# A nanobody and its variants against a BolA family regulator

The starting design was a 124-residue nanobody that laid its CDR2 along a strand of the target, a BolA family transcriptional regulator from Alphaproteobacteria. Every structure, and every verdict on binding, was computed rather than measured.

The target: MSDKQAADRPVALAIETKLRQALHPTHLKIIDESGLHAGHAGARAGGESHFRVEIEAASFMGLSRVERQRRVHAVLASELAEPVHALSLSLTAPGERAPKP

The starting nanobody: EVQLVESGGGLVKPGGSLRLSCAASGFTVSDYAMAWFRQAPGKEREFVSAIRTETIEIYADSVKGRFTISRDNAKNSLYLQMNSLRAEDTAVYYCAAASQGLRNVFKPEYWKYWGQGTLVTVSS

This is the structural model for those sequences.
């Protein structure tokens, strides 16, 4: 019964929730690059330390790269303190993101 | 009837690239978690990559930076772009699908639908 309520990849889901609530993005991609370490069942313990995040948000209009980064780091302060070791960011305002092929 | 059909496997030299496709029918790929697994001879099926939500992509440590998962909702298809291939990437690659209520993306037993696989051989 309790395992039915366990969230798989809880750090990634927390990052998604916080970024959506704080920034209301028009594009959001969260890439967990931590991988699976062999032989261990603890999903959070074996991963969710390295993320690449792409955000397009209207609230970035007129902000510098540094200001955008500071805003994201403030939103994700808890995750950056403990489970997230590396965070790579692509932060754009609407109209700045190049179309994908 | 739910079907997943993989294609795009083949023989490639180390350092080369391949793009795998998985055509889905009987369901809409955007409504499901989708993944790639692989199985080398004599080994258990192992996780490669998944799209858990429209937003969240997950990669095994052995393939990060080299493989990219994607899907095309208009074509109802899942893709795996494989670059910088190594001999240890040699395996049969399987496409898989499950409801968004997955308990563990890394374990094959939690994935409900499977394709028949496509062989990738990386050999000099």
């Amino acid at each position: 019964m309790s395992d039915k309520q366990a969230a798989d990849r809880p750090v990634a889901l927390a990052i998604e929730t916080k970024l959506r609530q704080a920034l209301h993005p028009t594009h959001l991609k969260i890439i967990d690059e931590s991988g699976l370490h062999a032989g261990h069942a603890g999903a959070r313990a074996g991963g969710e330390s390295h993320f690449r995040v792409e955000i397009e948000a209207a609230s970035f209009m007129g902000l510098s790269r540094v200001e955008r980064q500071r805003r994201v780091h403030a939103v994700l302060a808890s995750e950056l303190a403990e489970p997230v070791h590396a965070l790579s960011l692509s932060l754009t305002a609407p109209g700045e993101r190049a179309p994908k092929p | 009837e739910v079907q997943l059909v993989e294609s795009g496997g083949g023989l490639v030299k180390p350092g080369g690239s391949l793009r795998l496709s998985c055509a889905a029918s009987g369901f809409t790929v955007s409504d499901y978690a989708m993944a790639w697994f692989r199985q080398a001879p004599g080994k258990e099926r192992e996780f490669v990559s998944a799209i858990r939500t429209e937003t969240i992509e997950i990669y095994a440590d052995s393939v990060k930076g080299r493989f990219t998962i994607s899907r095309d909702n208009a074509k109802n298809s899942l893709y795996l772009q494989m670059n910088s291939l190594r001999a240890e990437d040699t395996a049969v690659y399987y496409c898989a699908a499950a409801s968004q209520g997955l308990r563990n993306v890394f374990k094959p037993e939690y994935w409900k639908y499977w394709g028949q696989g496509t062989l990738v051989t990386v050999s000099s």

We number each chain sequentially, without an antibody scheme. The binder's Thr55 and Glu57 formed backbone hydrogen bonds with the strand at target Ile30 and Asp32. Between them, Ile56 rested against target Ala12, Leu13 and Ile30. From CDR3, Arg103 formed a salt bridge with target Asp3, and Phe106 leaned on target Arg9 and Leu36.

Each trial began from the best design so far, the incumbent.

## Trial 1: R52N, I58K and V105N

Where R52N, I58K and V105N were made, predicted affinity fell sharply. Previously, binder Arg52 had grazed the target, Ile58 had packed against target Arg9, and Val105 had made a backbone hydrogen bond to target Asp8. The variant had no reliable pose. Lysine beside Arg9 might be repelled, but we cannot separate the mutations.

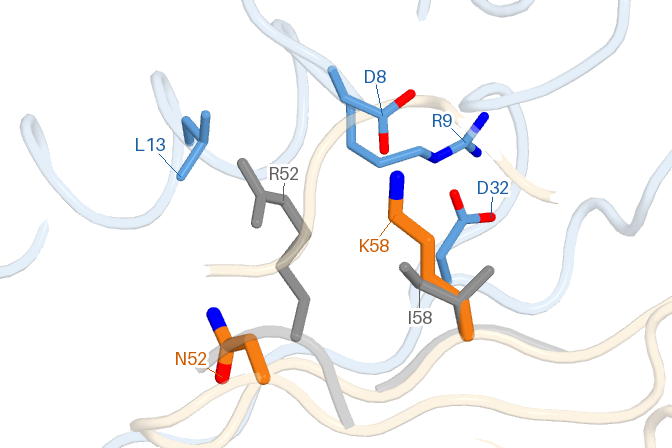
R52N and I58K overlaid on the earlier pose near target Asp8 and Arg9, with old side chains gray, new ones orange and target residues blue. Dashes in these pictures mark polar contacts in a single prediction; a bond that most other predictions lack is treated as absent in the text.

## Trial 2: T55A, G101L and R103S

The T55A, G101L and R103S variant was predicted to associate far more readily, and it became the incumbent. Ala55 gave up threonine's hydrogen bonds to target Glu16 and Arg20 but kept the backbone pairing. Leu101 brushed target Pro10 and Leu13, while Ser103 lost the salt bridge to target Asp3.

The pose also shifted, bringing binder Arg52 against target Pro10 and Leu13, and Ile56 against target Glu16. That reseating may have outweighed the lost polar contacts.

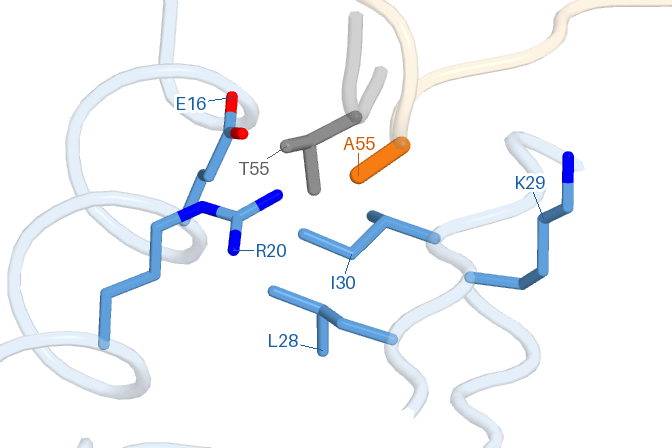
T55A beside target Glu16, Arg20, Leu28 and Ile30.

## Trial 3: E57D and Y59F

The computed effect of E57D and Y59F on binding was strongly unfavorable, and no convincing pose emerged. Glu57 had formed a salt bridge with target Lys29, while Tyr59 had skimmed target Ile31 and Asp32. The shorter aspartate may have struggled to reach, though losing tyrosine's hydroxyl could also have mattered.

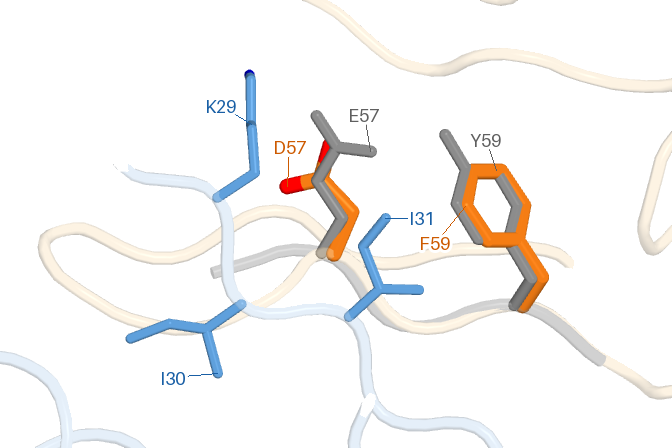
E57D and Y59F overlaid on the earlier pose beside target Lys29, Ile30 and Ile31.

## Trial 4: L101G, S103R and F106Y

With L101G, S103R and F106Y, predicted affinity was roughly preserved, and the incumbent stayed. Gly101 made only glancing contact, and Arg103 found a salt bridge with target Asp8. Tyr106 left target Leu36 but held Gly46, where binder Asn104 joined it. So, with tyrosine present, both earlier CDR3 mutations could be undone at little cost.

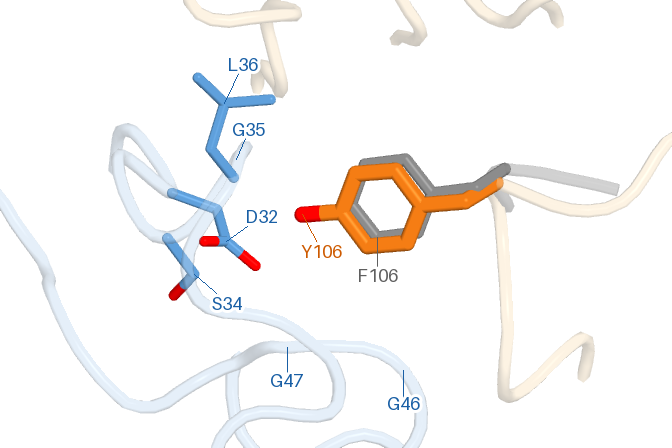
F106Y near target Asp32, Leu36 and Gly46.

## Trial 5: A55S, L101G and L102I

The A55S, L101G and L102I variant was expected to associate far less readily than the incumbent. Ser55 added hydrogen bonds to the target's Glu16, Arg20 and Leu28 backbone. Meanwhile Gly101 lost contact, Ile102 grazed target Pro10 as leucine had, and binder Arg52 came off target Leu13. The added hydrogen bonds did not secure a better result, perhaps because CDR3 was disturbed.

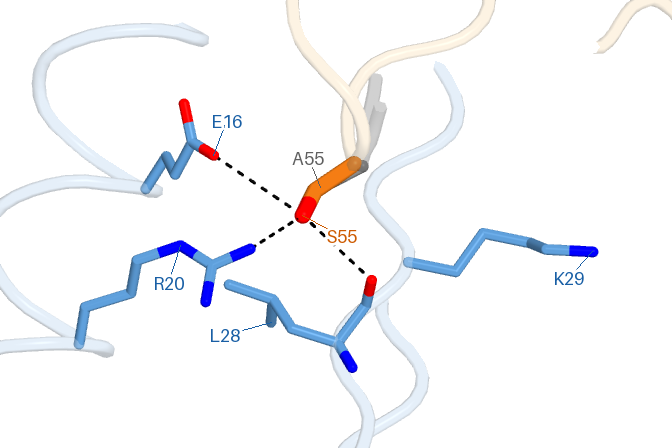
A55S beside target Glu16, Arg20 and Leu28.

## Trial 6: T53L and I56L

Together, T53L and I56L were modelled as highly unfavorable for binding, leaving the pose uncertain. Thr53 had hydrogen-bonded to target Glu16, which leucine's side chain cannot do. Ile56 had nestled between the target's helix and strand, where different branching might fit poorly.

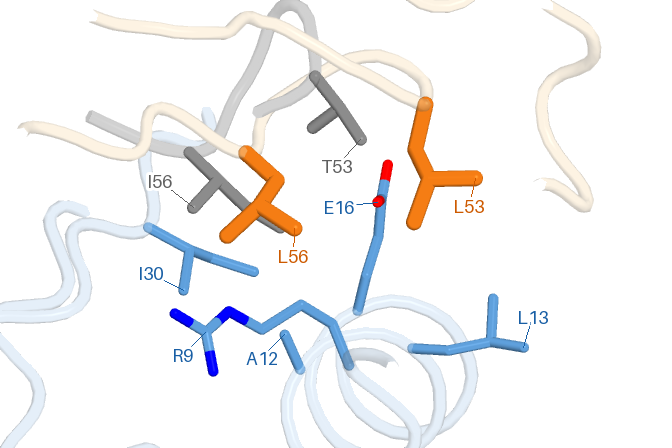
T53L and I56L near target Ala12, Leu13, Glu16 and Ile30.

## Trial 7: R52V and L102N

Where R52V and L102N were made, modelled affinity dropped steeply. Binder Arg52 had lain against target Pro10 and Leu13, with Leu102 just touching that proline. Neither replacement held a steady contact, and the pose moved. Valine was plausibly too short to supply arginine's packing.

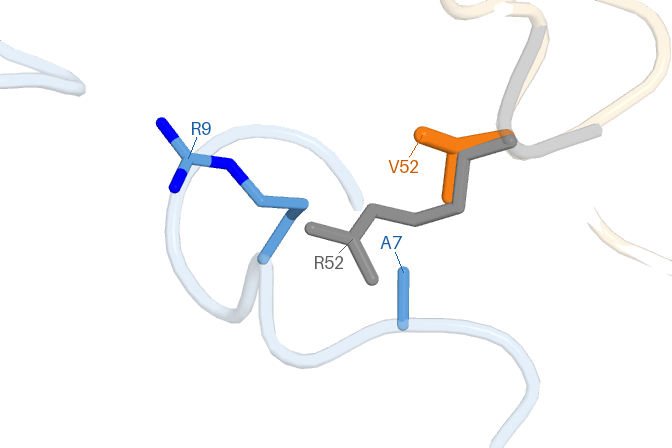
R52V near target Ala7 and Arg9, with the old binder overlaid on the new pose.

## Trial 8: T53M and E57W

The T53M and E57W variant was predicted to bind much less readily, and it could not be placed reliably. Both mutations put larger, hydrophobic side chains opposite charged target residues. That probably cost the hydrogen bond to Glu16 and the salt bridge to Lys29.

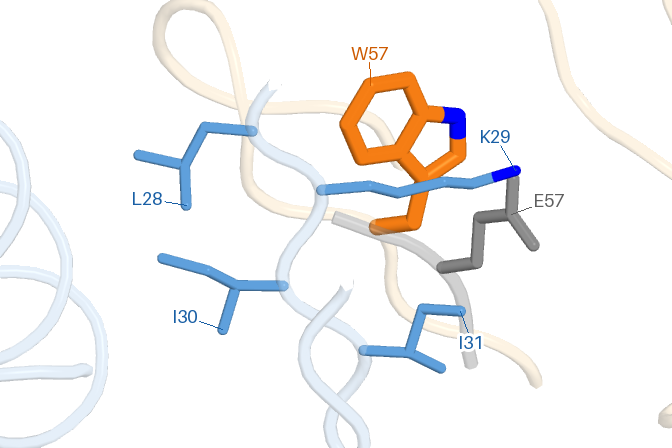
E57W beside the target strand from Leu28 to Ile31.

## Trial 9: E54W, I56L and F106M

For E54W, I56L and F106M, the computed effect was heavily unfavorable for binding. Glu54 had only brushed target Lys29, whereas Ile56 had packed between helix and strand, and Phe106 against target Leu36 and Gly46. With no trustworthy pose, the cause stayed open, although I56L had now accompanied two large losses.

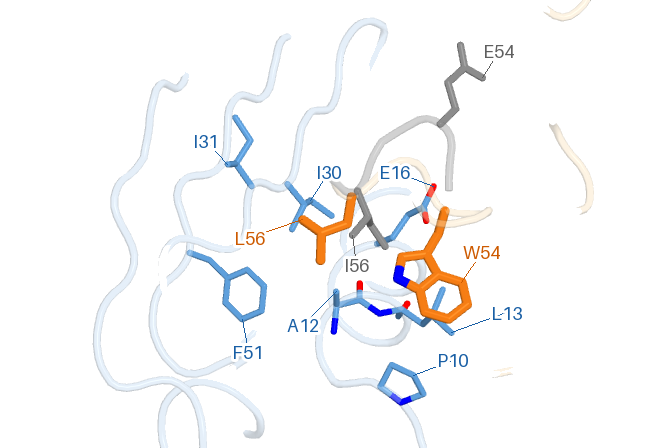
I56L and E54W overlaid on the earlier pose near target Leu13, Glu16 and Ile30.

## Trial 10: A55G and E57D

With A55G and E57D, predicted affinity plunged, and no dependable pose remained. Both positions had paired with the target's backbone. Glycine may have loosened that segment, while aspartate again shortened the side chain facing target Lys29.

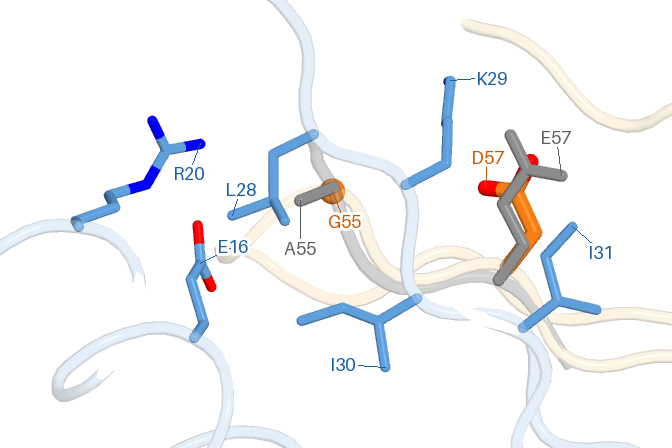
A55G and E57D overlaid on the earlier pose near target Glu16, Lys29 and Ile30.

## Trial 11: A55T and F106Y

The A55T and F106Y variant was expected to associate about as readily as the incumbent, which kept its place. Thr55 regained its hydrogen bonds to target Glu16 and Arg20, and Tyr106 again held target Gly46 without Leu36. Notice that each mutation from trial 2 had now been reversed harmlessly, though always alongside F106Y. We therefore cannot credit any one of them.

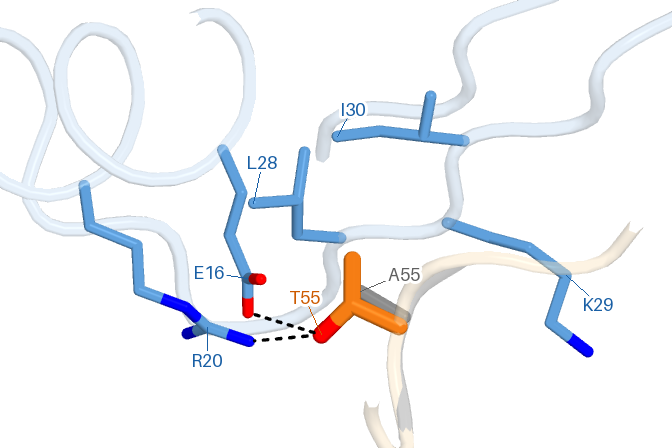
A55T beside target Glu16, Arg20 and Leu28.

## Trial 12: A55F and I56M

The predicted effect of A55F and I56M on binding was very unfavorable, with the pose unresolved. Ala55 had sat against target Glu16 and Leu28, where a phenyl ring might pry the paired backbones apart. Flexible methionine may also have packed less well than Ile56.

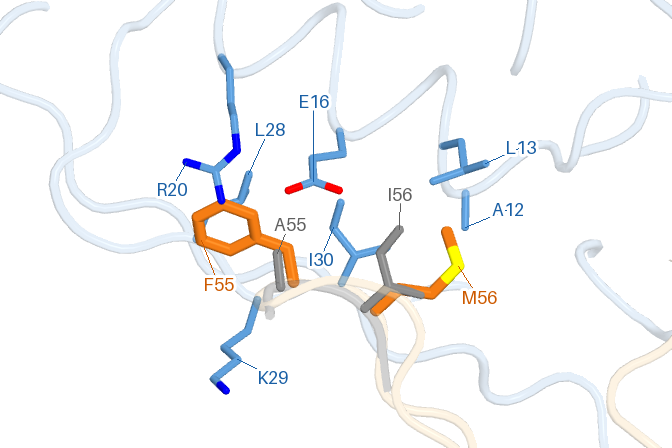
A55F and I56M overlaid on the earlier pose near target Leu13, Glu16 and Leu28.

## Trial 13: A55K, I58K and F106W

Where A55K, I58K and F106W were made, computed affinity fell a long way, and no clear pose formed. Lys55 may have been crowded, or repelled by target Arg20. However, the packing of Ile58 against target Asp32 and of Phe106 against target Leu36 was also at stake.

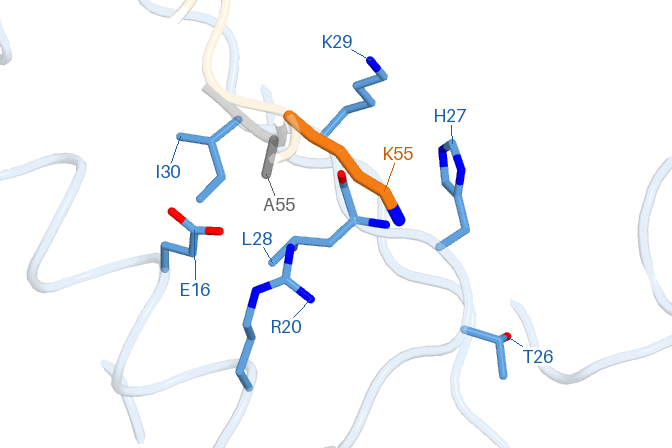
A55K overlaid on the earlier pose near target Glu16, Arg20 and Leu28.

## Trial 14: A55S, I58Y and F106Y

The A55S, I58Y and F106Y variant was modelled as binding about as readily as the incumbent, and it was not carried forward. Ser55 made the same hydrogen bonds as in trial 5. Tyr58 kept the packing against target Asp32, and Tyr106 hydrogen-bonded to that aspartate. Serine was tolerated here, so the loss in trial 5 may have reflected L102I or that particular combination.

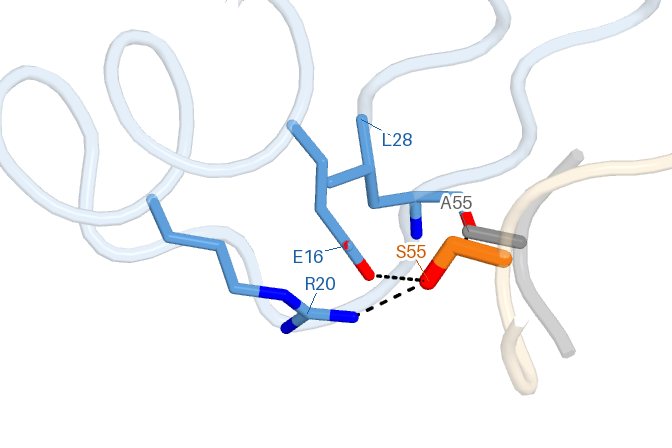
A55S with target Glu16, Arg20 and Leu28.

## Trial 15: R52N and N104Y

R52N and N104Y were computed to be strongly unfavorable for binding, and the variant lacked a credible pose. Asparagine probably could not match binder Arg52's reach to target Pro10 and Leu13. Asn104 had skirted target Ala45 and Gly46, where tyrosine may have been too bulky.

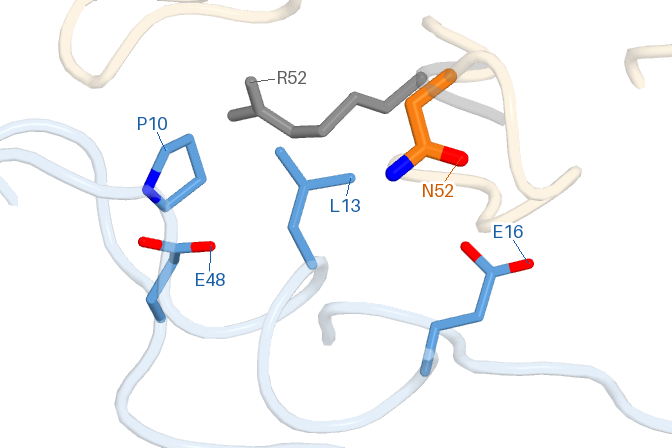
R52N overlaid on the earlier pose near target Pro10, Leu13 and Glu16.

## Trial 16: I58A and Q100R

With I58A and Q100R, predicted affinity climbed, giving us a new incumbent. Ala58 touched target Asp32 more lightly than isoleucine had, and Arg100, like glutamine, only grazed target Pro10 and Leu13. Elsewhere, binder Asn104 settled onto target Gly46, and binder Asp61 left target Gly35. These contacts did not clearly explain the gain.

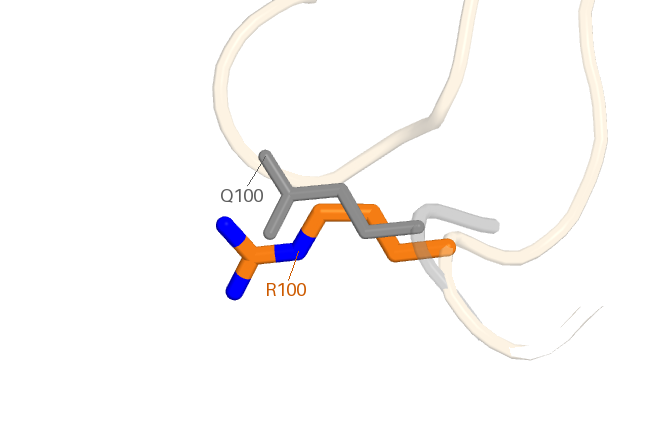
Q100R, with no target residue close enough to be drawn.

## T55A, I58A, Q100R, G101L and R103S together

The best design combined the mutations of trials 2 and 16. It was predicted to bind far better than the start, with moderate confidence in its interface.

Its sequence: EVQLVESGGGLVKPGGSLRLSCAASGFTVSDYAMAWFRQAPGKEREFVSAIRTEAIEAYADSVKGRFTISRDNAKNSLYLQMNSLRAEDTAVYYCAAASRLLSNVFKPEYWKYWGQGTLVTVSS

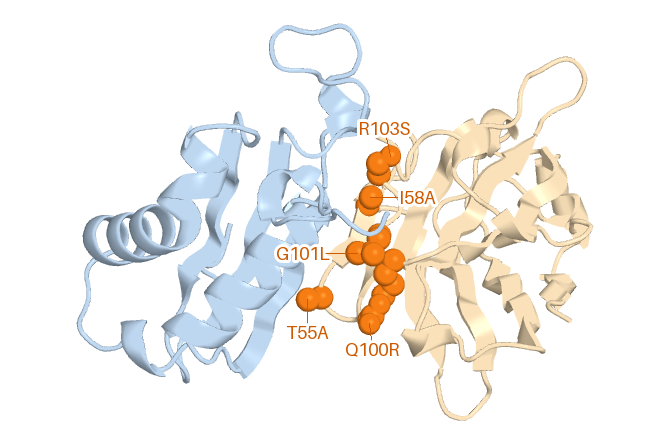
The whole final complex, with the target pale blue, the binder pale orange and side chains that differ from the start as orange spheres.

So what did this target want? The predictions favored a CDR2 whose positions 55 and 57 paired with the backbone of target Ile30 and Asp32. Position 55 suited a small side chain: alanine, threonine or, in one setting, serine. Around it, the favored designs kept a long Arg52 against target Pro10 and Leu13, Thr53 hydrogen-bonded to target Glu16, hydrophobic Ile56 between helix and strand, and Glu57 reaching target Lys29. They allowed more variety at binder positions 58, 101 and 103, and either phenylalanine or tyrosine at 106.

The predictions disfavored variants that shortened binder Arg52, made position 53 hydrophobic, replaced Ile56 or Glu57 even conservatively, or put glycine or a large residue at 55. Variants with Lys58 or without Leu102 also fared badly. Because every trial combined mutations, each of these preferences remains an inference.